Q: The target is ribonuclease P protein component 2 from a Candidatus Aenigmatarchaeota archaeon: MREKKRYIVFRIHSEQPVPYHSLKSAIIDSLLEFLGENDFAKAKPRLIKNLCNGKEGFLQTSPKWVDPCKFALALVHQVADQKIIIQTIKVAGTIKSGKLALIANKKFP

The starting nanobody, numbered sequentially, is: DVQLVESGGGSVQAGGSLRLSCAASGKTSIIKVMGWFRQAPGKEREGVAAGRRSGGKTYYADSVKGRFTVSLDNAENTVYLQMNSLKPEDTALYYCAADSAYYGDNLDPEDYDYWGQGTQVTVSS

A model of the two together, with the target as the first chain:
């Protein structure tokens, strides 16, 4: 049976765009701390590098792990020595739906 | 941010040994896993071995188990690949890779953000 995927689509509120590698390090550290190594291995959360532009991003995981991953994202408040807020915009079943949600959200800054 | 430089490649006859080294520089504190990949002409890049910097756990592709050993020197930010009992099918360009995340065995190229330039290993029959 094919494993379903979910995308947590988020916006980063920060003074400067956040470098991808710094964002990834902070997010993965938060996920490991919140979930523990065993659950992290089950959730297999992955940032989609080419969809992370310093202001927005996609975190891929499975349906069971969406809520824990959203909590771990919300715990990230500093990256590369700047304060940030990660705002979940939508939990999408496809990348296309997630991109549409980001476009719609920009109309209501 | 992170630069990786491989060394130790070369030519050897089947049954021989080589030891590859990869030194990391730059913002090395973000590195949690280092691994070795290889790509033969006309083939896709494949995972060979990976090692976690914390806890010392290592992983190997089935094709190299028992012949290759990965090790890390965290003080020198260096990963090694000891390759023994080399076969002609081990001929490839070998790449060092590093990442700030641990994903199970980390033998998937998509698990890694940082890559070296590669070092050639040629095993003649």
């Amino acid at each position: 049976m094919r494993e379903k995927k979910r995308y947590i689509v988020f916006r980063i509120h920060s003074e400067q765009p956040v470098p991808y590698h710094s964002l990834k390090s902070a997010i993965i550290d938060s996920l490991l701390e919140f979930l523990g190594e065993n659950d992290f291995a089950k959730a297999k959360p992955r940032l989609i590098k080419n969809l992370c532009n310093g202001k927005e991003g996609f975190l891929q995981t499975s349906p069971k792990w969406v809520d824990p991953c959203k909590f771990a994202l919300a715990l990230v408040h500093q990256v590369a020595d700047q304060k940030i807020i990660i705002q979940t915009i939508k939990v999408a079943g496809t990348i296309k739906s997630g991109k549409l949600a980001l476009i719609a959200n920009k109309k209501f800054p | 941010d992170v630069q990786l430089v491989e060394s130790g490649g070369g030519s050897v006859q089947a049954g021989g040994s080589l030891r590859l080294s990869c030194a990391a520089s730059g913002k090395t504190s973000i590195i949690k896993v280092m691994g070795w990949f290889r790509q033969a002409p006309g083939k896709e890049r494949e995972g060979v071995a990976a090692g976690r910097r914390s806890g010392g756990k290592t992983y190997y592709a089935d094709s190299v188990k028992g012949r290759f050993t990965v090790s890390l020197d965290n003080a020198e930010n260096t990963v090694y690949l000891q390759m023994n009992s080399l076969k002609p099918e081990d001929t490839a360009l070998y790449y060092c890779a590093a990442d700030s995340a641990y994903y199970g065995d980390n033998l998937d190229p998509e698990d890694y953000d940082y890559w070296g330039q590669g070092t050639q290993v040629t095993v003649s029959s």

All structures and binding effects here are computed estimates, untested by experiment.

The first trial is D to E at binder position 113, in CDR3. D113 lies against the target's Y20 and salt-bridges its K24. Which binds more strongly, variant or original?

A: Neither; they look equivalent in the prediction, so the original remains the incumbent. E113 still touches Y20 but pairs with the target's K49 instead. The longer acid apparently trades one lysine for another.

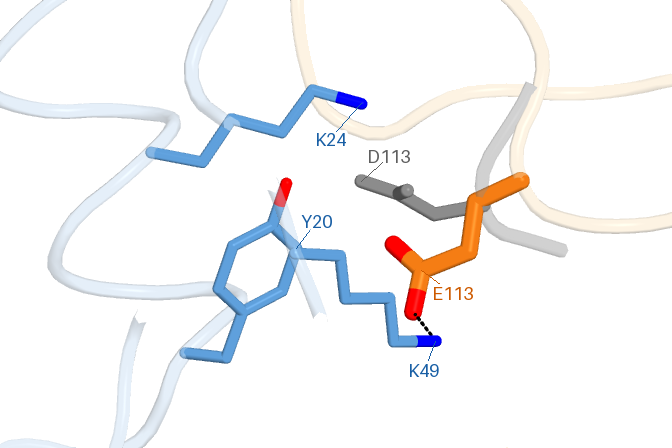
D to E at position 113 near Y20, K24 and K49, with the old side chain gray, the new orange and target residues blue. Dashes in these pictures mark polar contacts in a single prediction; the discussion ignores those that don't recur across predictions.

Q: Next come D to Q at 99 and D to N at 113. Both CDR3 aspartates pair with the target's K24. Which way does binding move?

A: Sharply downward in the prediction, with no reliable pose. Neutral amides cannot form salt bridges, a plausible cause, though neither substitution is isolated.

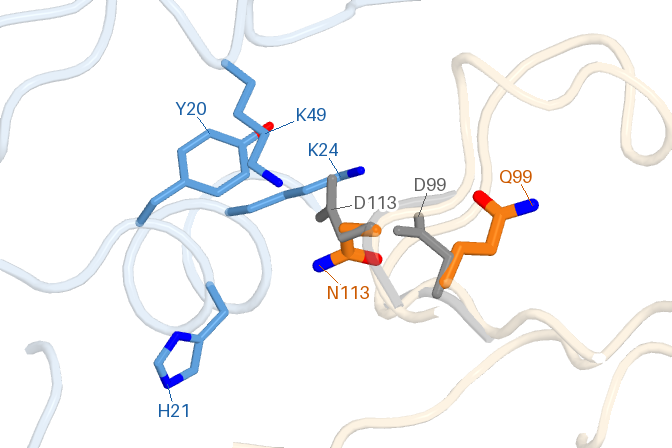
D to Q at 99 and D to N at 113, overlaid on the incumbent's pose near Y20, H21, K24 and K49.

Q: What's the likely effect of D to R at 99, the K24 partner, with Y to N at 114, which only grazes the target's H21?

A: Likely a large loss, and the model cannot place the binder convincingly. Arginine may repel K24, but the tyrosine's removal could also contribute.

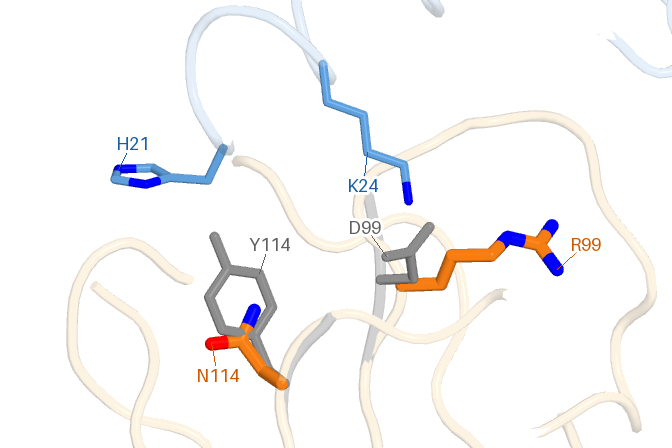
D to R at 99 and Y to N at 114, overlaid on the incumbent's pose near H21 and K24.

Q: CDR3's A101 rests on the target's I28. Does A to L at 101 give a stronger or weaker binder?

A: Weaker, as predicted, with no dependable pose. Leucine suits I28 chemically, so its bulk is the likelier problem.

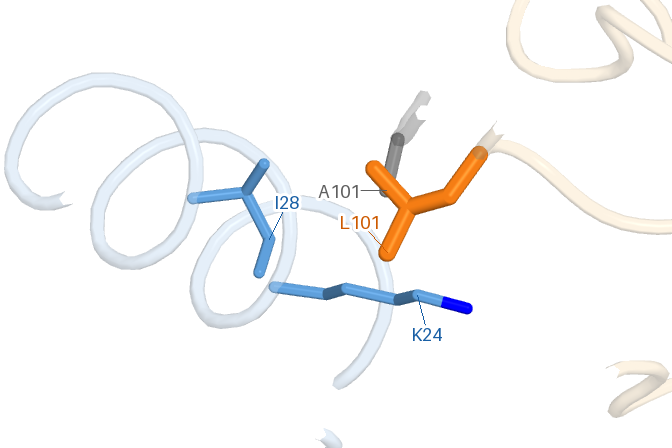
A to L at 101 near K24 and I28.

Q: Is the binder improved by D to R at 99 alone, replacing that partner of K24?

A: It appears not; predicted binding worsens greatly and no pose is convincing. This substitution suffices without the change at 114, probably because it turns attraction to K24 into repulsion.

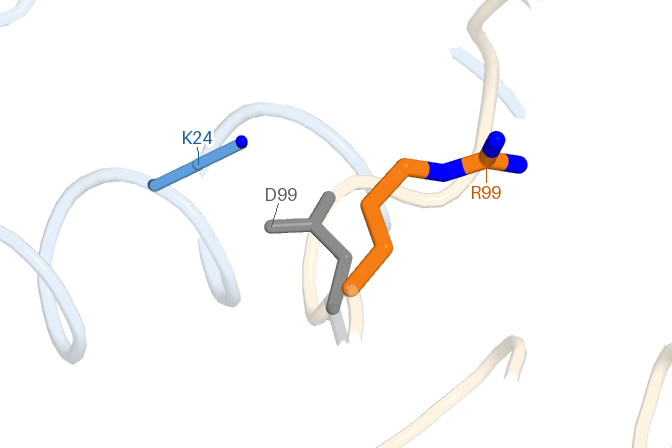
D to R at 99, overlaid on the incumbent's pose near K24.

Q: In CDR3, D108 brushes the target's R46 and P109 has no lasting contact. With D to T at 108 and P to Y at 109, does the binder become less sticky?

A: No, it is predicted to become stickier, and this becomes the incumbent. T108 still only brushes R46 and Y109 makes no stable contact, but the binder's D111 gains a backbone hydrogen bond to K24. The loop may settle differently; neither substitution can take sole credit.

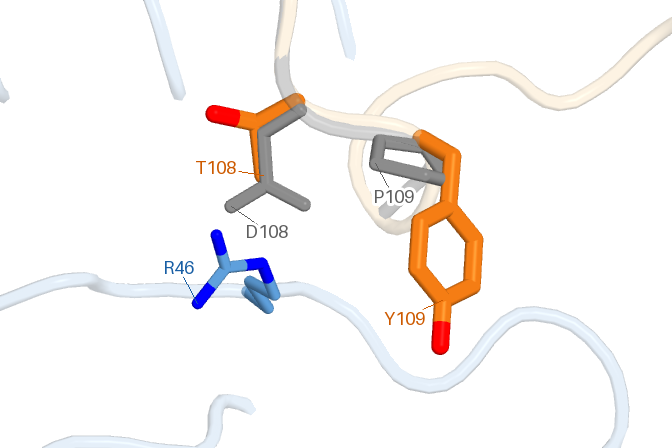
D to T at 108 and P to Y at 109 near R46, with the previous binder overlaid on the new pose.

Q: Now A to I at 101, which rests on the target's K24 and I28, and T to W at 108, at the fringe of R46. How does this rank against the incumbent?

A: The incumbent is predicted to bind more strongly. I101 adds contact with the target's S25, W108 finds no steady partner, and the pose shifts. Some contacts form, but the binder's K32, S100 and E110 lose theirs with S25, H21 and R46, respectively. Crowding at 101 would fit the leucine result, though tryptophan may contribute.

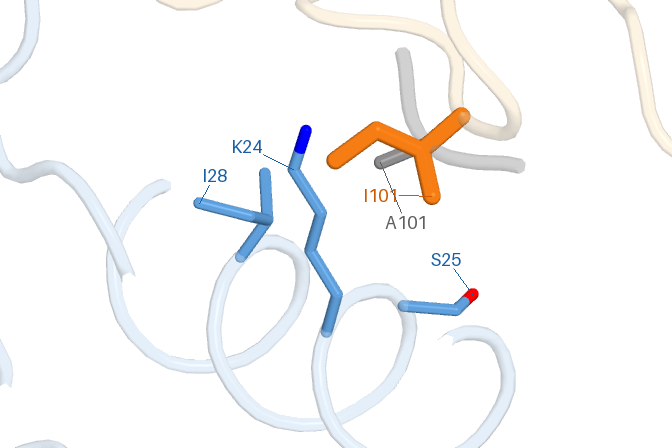
A to I at 101 near K24, S25 and I28.

Q: CDR1's K32 hydrogen-bonds to the target's S25 and salt-bridges its D29. Which way does K to T at 32 move binding?

A: Steeply downward, by prediction, leaving no trustworthy pose. Threonine presumably lacks both the reach and the charge to engage D29.

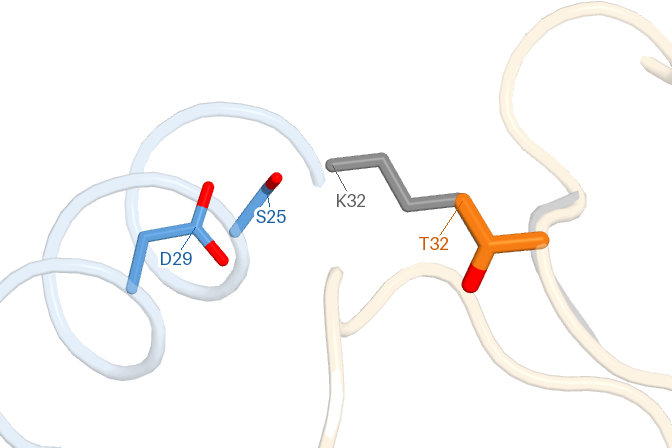
K to T at 32, overlaid on the incumbent's pose near S25 and D29.

Q: What's the likely effect of Y to Q at 102 with E to Q at 110? In CDR3, Y102 skims the target's I28 and L32, while E110 lies against its R46.

A: Likely no real change, so the incumbent stays. Q102 skims the same residues, and Q110 keeps the R46 contact while adding a backbone hydrogen bond. The charge at 110 seems dispensable here.

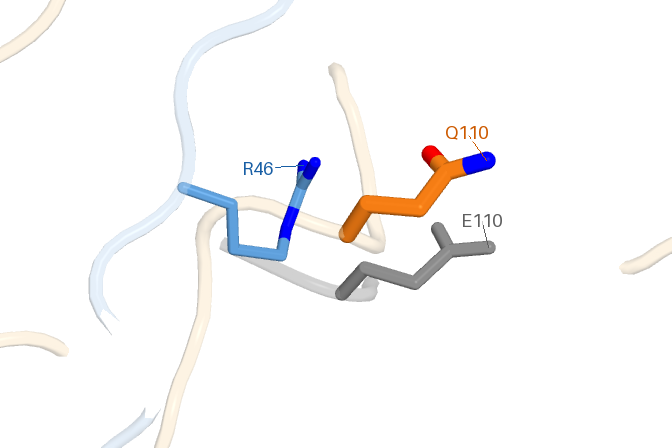
E to Q at 110 near R46.

Q: The binder's D113 now bridges to K24 and leans on K49. Is D to G at 113 stronger or weaker?

A: Much weaker in the prediction, without a credible pose. Since glutamate is tolerated, an acid near these target lysines probably matters, though glycine may also loosen the loop.

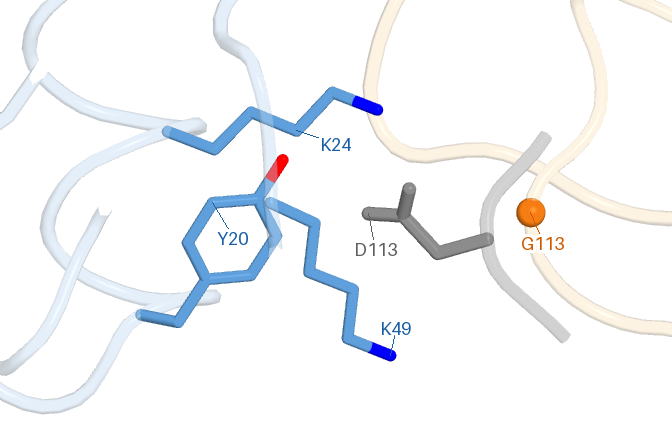
D to G at 113 near Y20, K24 and K49.

Q: CDR3's S100 touches the target's H21 and hydrogen-bonds to its backbone. Is the binder improved by S to A at 100?

A: It appears not; predicted binding worsens. A100 only grazes H21 and S25, probably because the hydroxyl that held it there is gone.

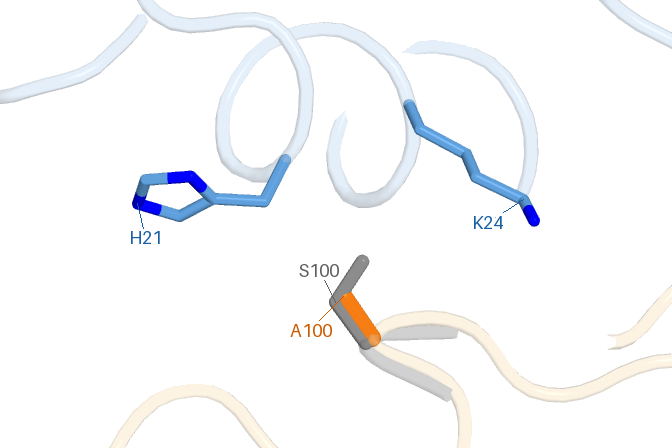
S to A at 100 near H21 and K24.

Q: Take D to S at 99, the K24 partner, and Y to W at 103, a CDR3 residue nestled against the target's K24, I28 and F40. Is the binder less sticky?

A: Yes, far less, the model predicts, and its pose is uncertain. Every variant lacking D99 has fared badly, so tryptophan's own effect is unknown.

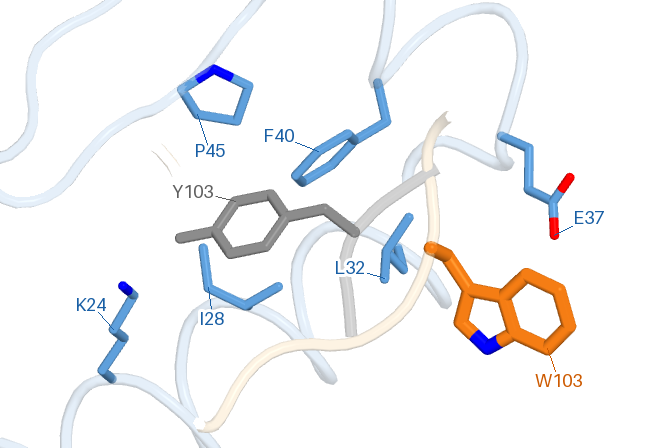
Y to W at 103, overlaid on the incumbent's pose near K24, I28, F40 and P45.

Q: CDR3's N106 has no persistent target contact. How does N to R at 106 rank against the incumbent?

A: The variant appears much stronger in the prediction and becomes the incumbent. R106 lies against the target's F40 and K44 and hydrogen-bonds to the P45 backbone. Elsewhere, the binder's K57 pairs with E37, Y102 settles on L32, and Y103 hydrogen-bonds to K24. Arginine's reach seems to outweigh the like charge of the target's nearby R46.

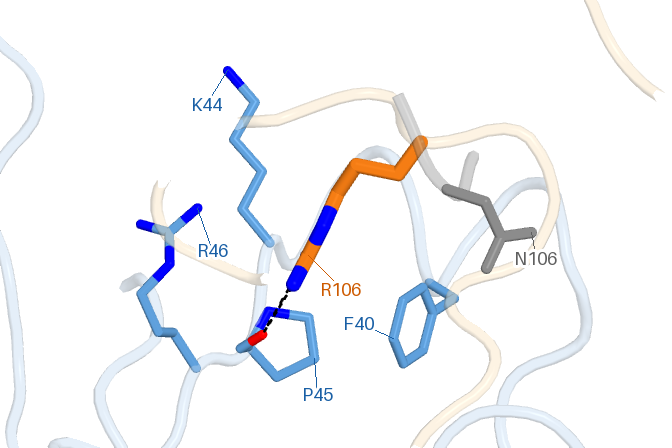
N to R at 106 near F40, K44, P45 and R46, with the previous binder overlaid on the new pose.

Q: Next are I to V at 30, in CDR1, and S to T at 100. Both residues touch the target's H21, and S100 makes backbone hydrogen bonds with H21 and S25. Which way does binding move?

A: Far downward, as computed. V30 loses H21, and T100 keeps only the bond to its backbone. The binder's Y114 picks up H21, but the recent K57, Y102 and Y103 gains vanish. Shortening one side chain while branching the other may spoil the fit.

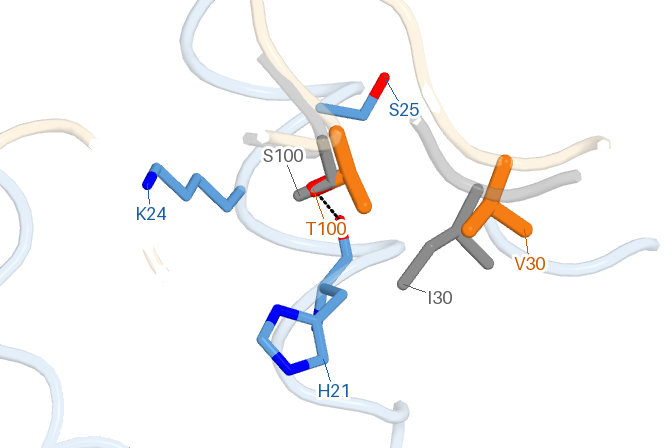
I to V at 30 and S to T at 100 near H21, K24 and S25.

Q: What's the likely effect of S to K at 54, in CDR2, with L to V at 107, in CDR3? Neither residue consistently touches the target.

A: Likely a gain, making this the incumbent. Neither new residue makes steady contact, although the binder's D113 gains a salt bridge to K49. The contacts do not explain how the pair helps.

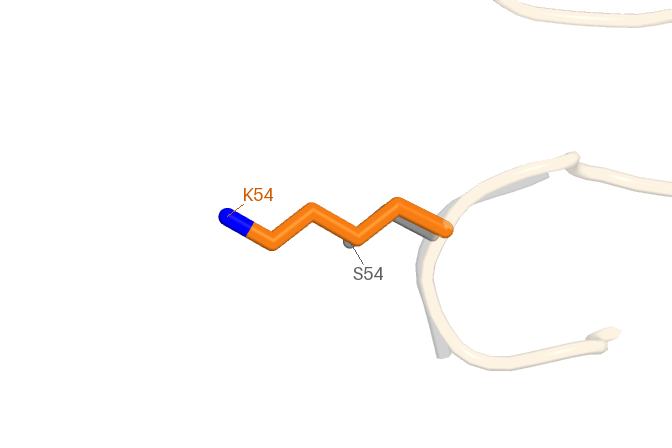
S to K at 54, with no target residue close enough to draw.

Q: The binder's Y102 rests on L32, while D111 salt-bridges R46 and makes a backbone hydrogen bond with K24. Is Y to I at 102 with D to R at 111 stronger or weaker?

A: Weaker, by prediction. I102 hardly reaches I28 and L32; R111 keeps the backbone bond but loses the salt bridge. Other contacts go too, including the binder's K32 bridge to D29. Charge reversal beside R46 is a plausible cause, but is not isolated.

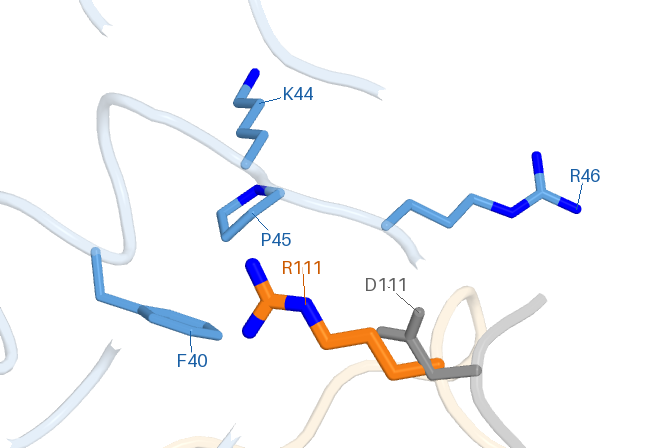
D to R at 111 near F40, K44, P45 and R46.

Q: In CDR1, I30 touches the target's H21 and V33 has no regular contact. Is the binder improved by I to N at 30 with V to E at 33?

A: It appears not; predicted binding worsens greatly. N30 still touches H21 and E33 finds no partner. The binder's R106 gains contacts with E37 and A41, but K32 loses its D29 bridge, S100 its S25 bond and Y102 its hold on L32. The polar replacements may disturb CDR1 around K32.

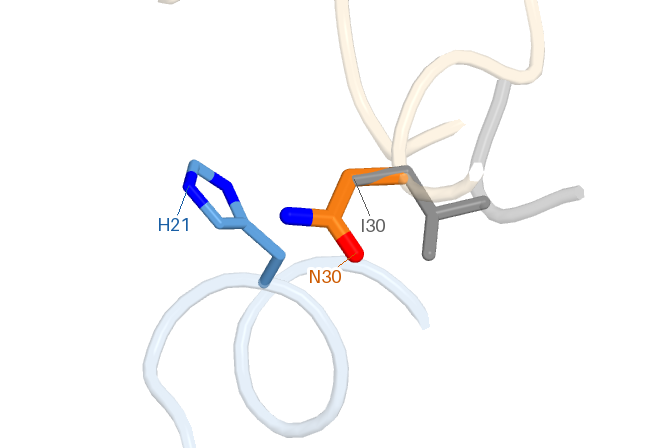
I to N at 30 near H21.

Q: Which design is best overall?

A: The incumbent, carrying S to K at 54, N to R at 106, L to V at 107, D to T at 108 and P to Y at 109. It is predicted to bind far better than the start, with moderate confidence in the interface.

Its sequence is: DVQLVESGGGSVQAGGSLRLSCAASGKTSIIKVMGWFRQAPGKEREGVAAGRRKGGKTYYADSVKGRFTVSLDNAENTVYLQMNSLKPEDTALYYCAADSAYYGDRVTYEDYDYWGQGTQVTVSS

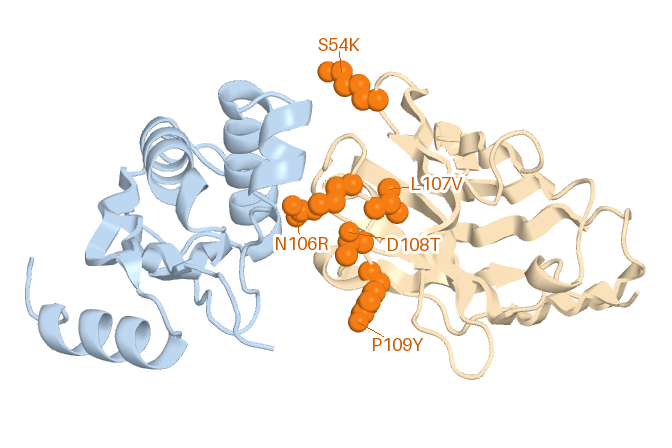
The final complex, with the target pale blue, the binder pale orange and side chains that differ from the start as orange spheres.

Q: What does this target want from a binder?

A: The predictions favor acids at binder positions 99 and 113 facing the target's K24 and K49, probably another at 111 for R46, and lysine at 32 for D29. Along the helix bearing H21 and I28, they favor small residues: serine at 100 for its hydroxyl and alanine at 101. Arginine at 106, reaching F40 and the P45 backbone, gives the largest single gain. I30 against H21 and Y103 against K24, I28 and F40 look worth keeping, though neither is varied alone. Positions 102 and 110 appear more forgiving. The predictions argue against removing or reversing the paired charges, adding bulk at 101, or making 30 and 33 polar together.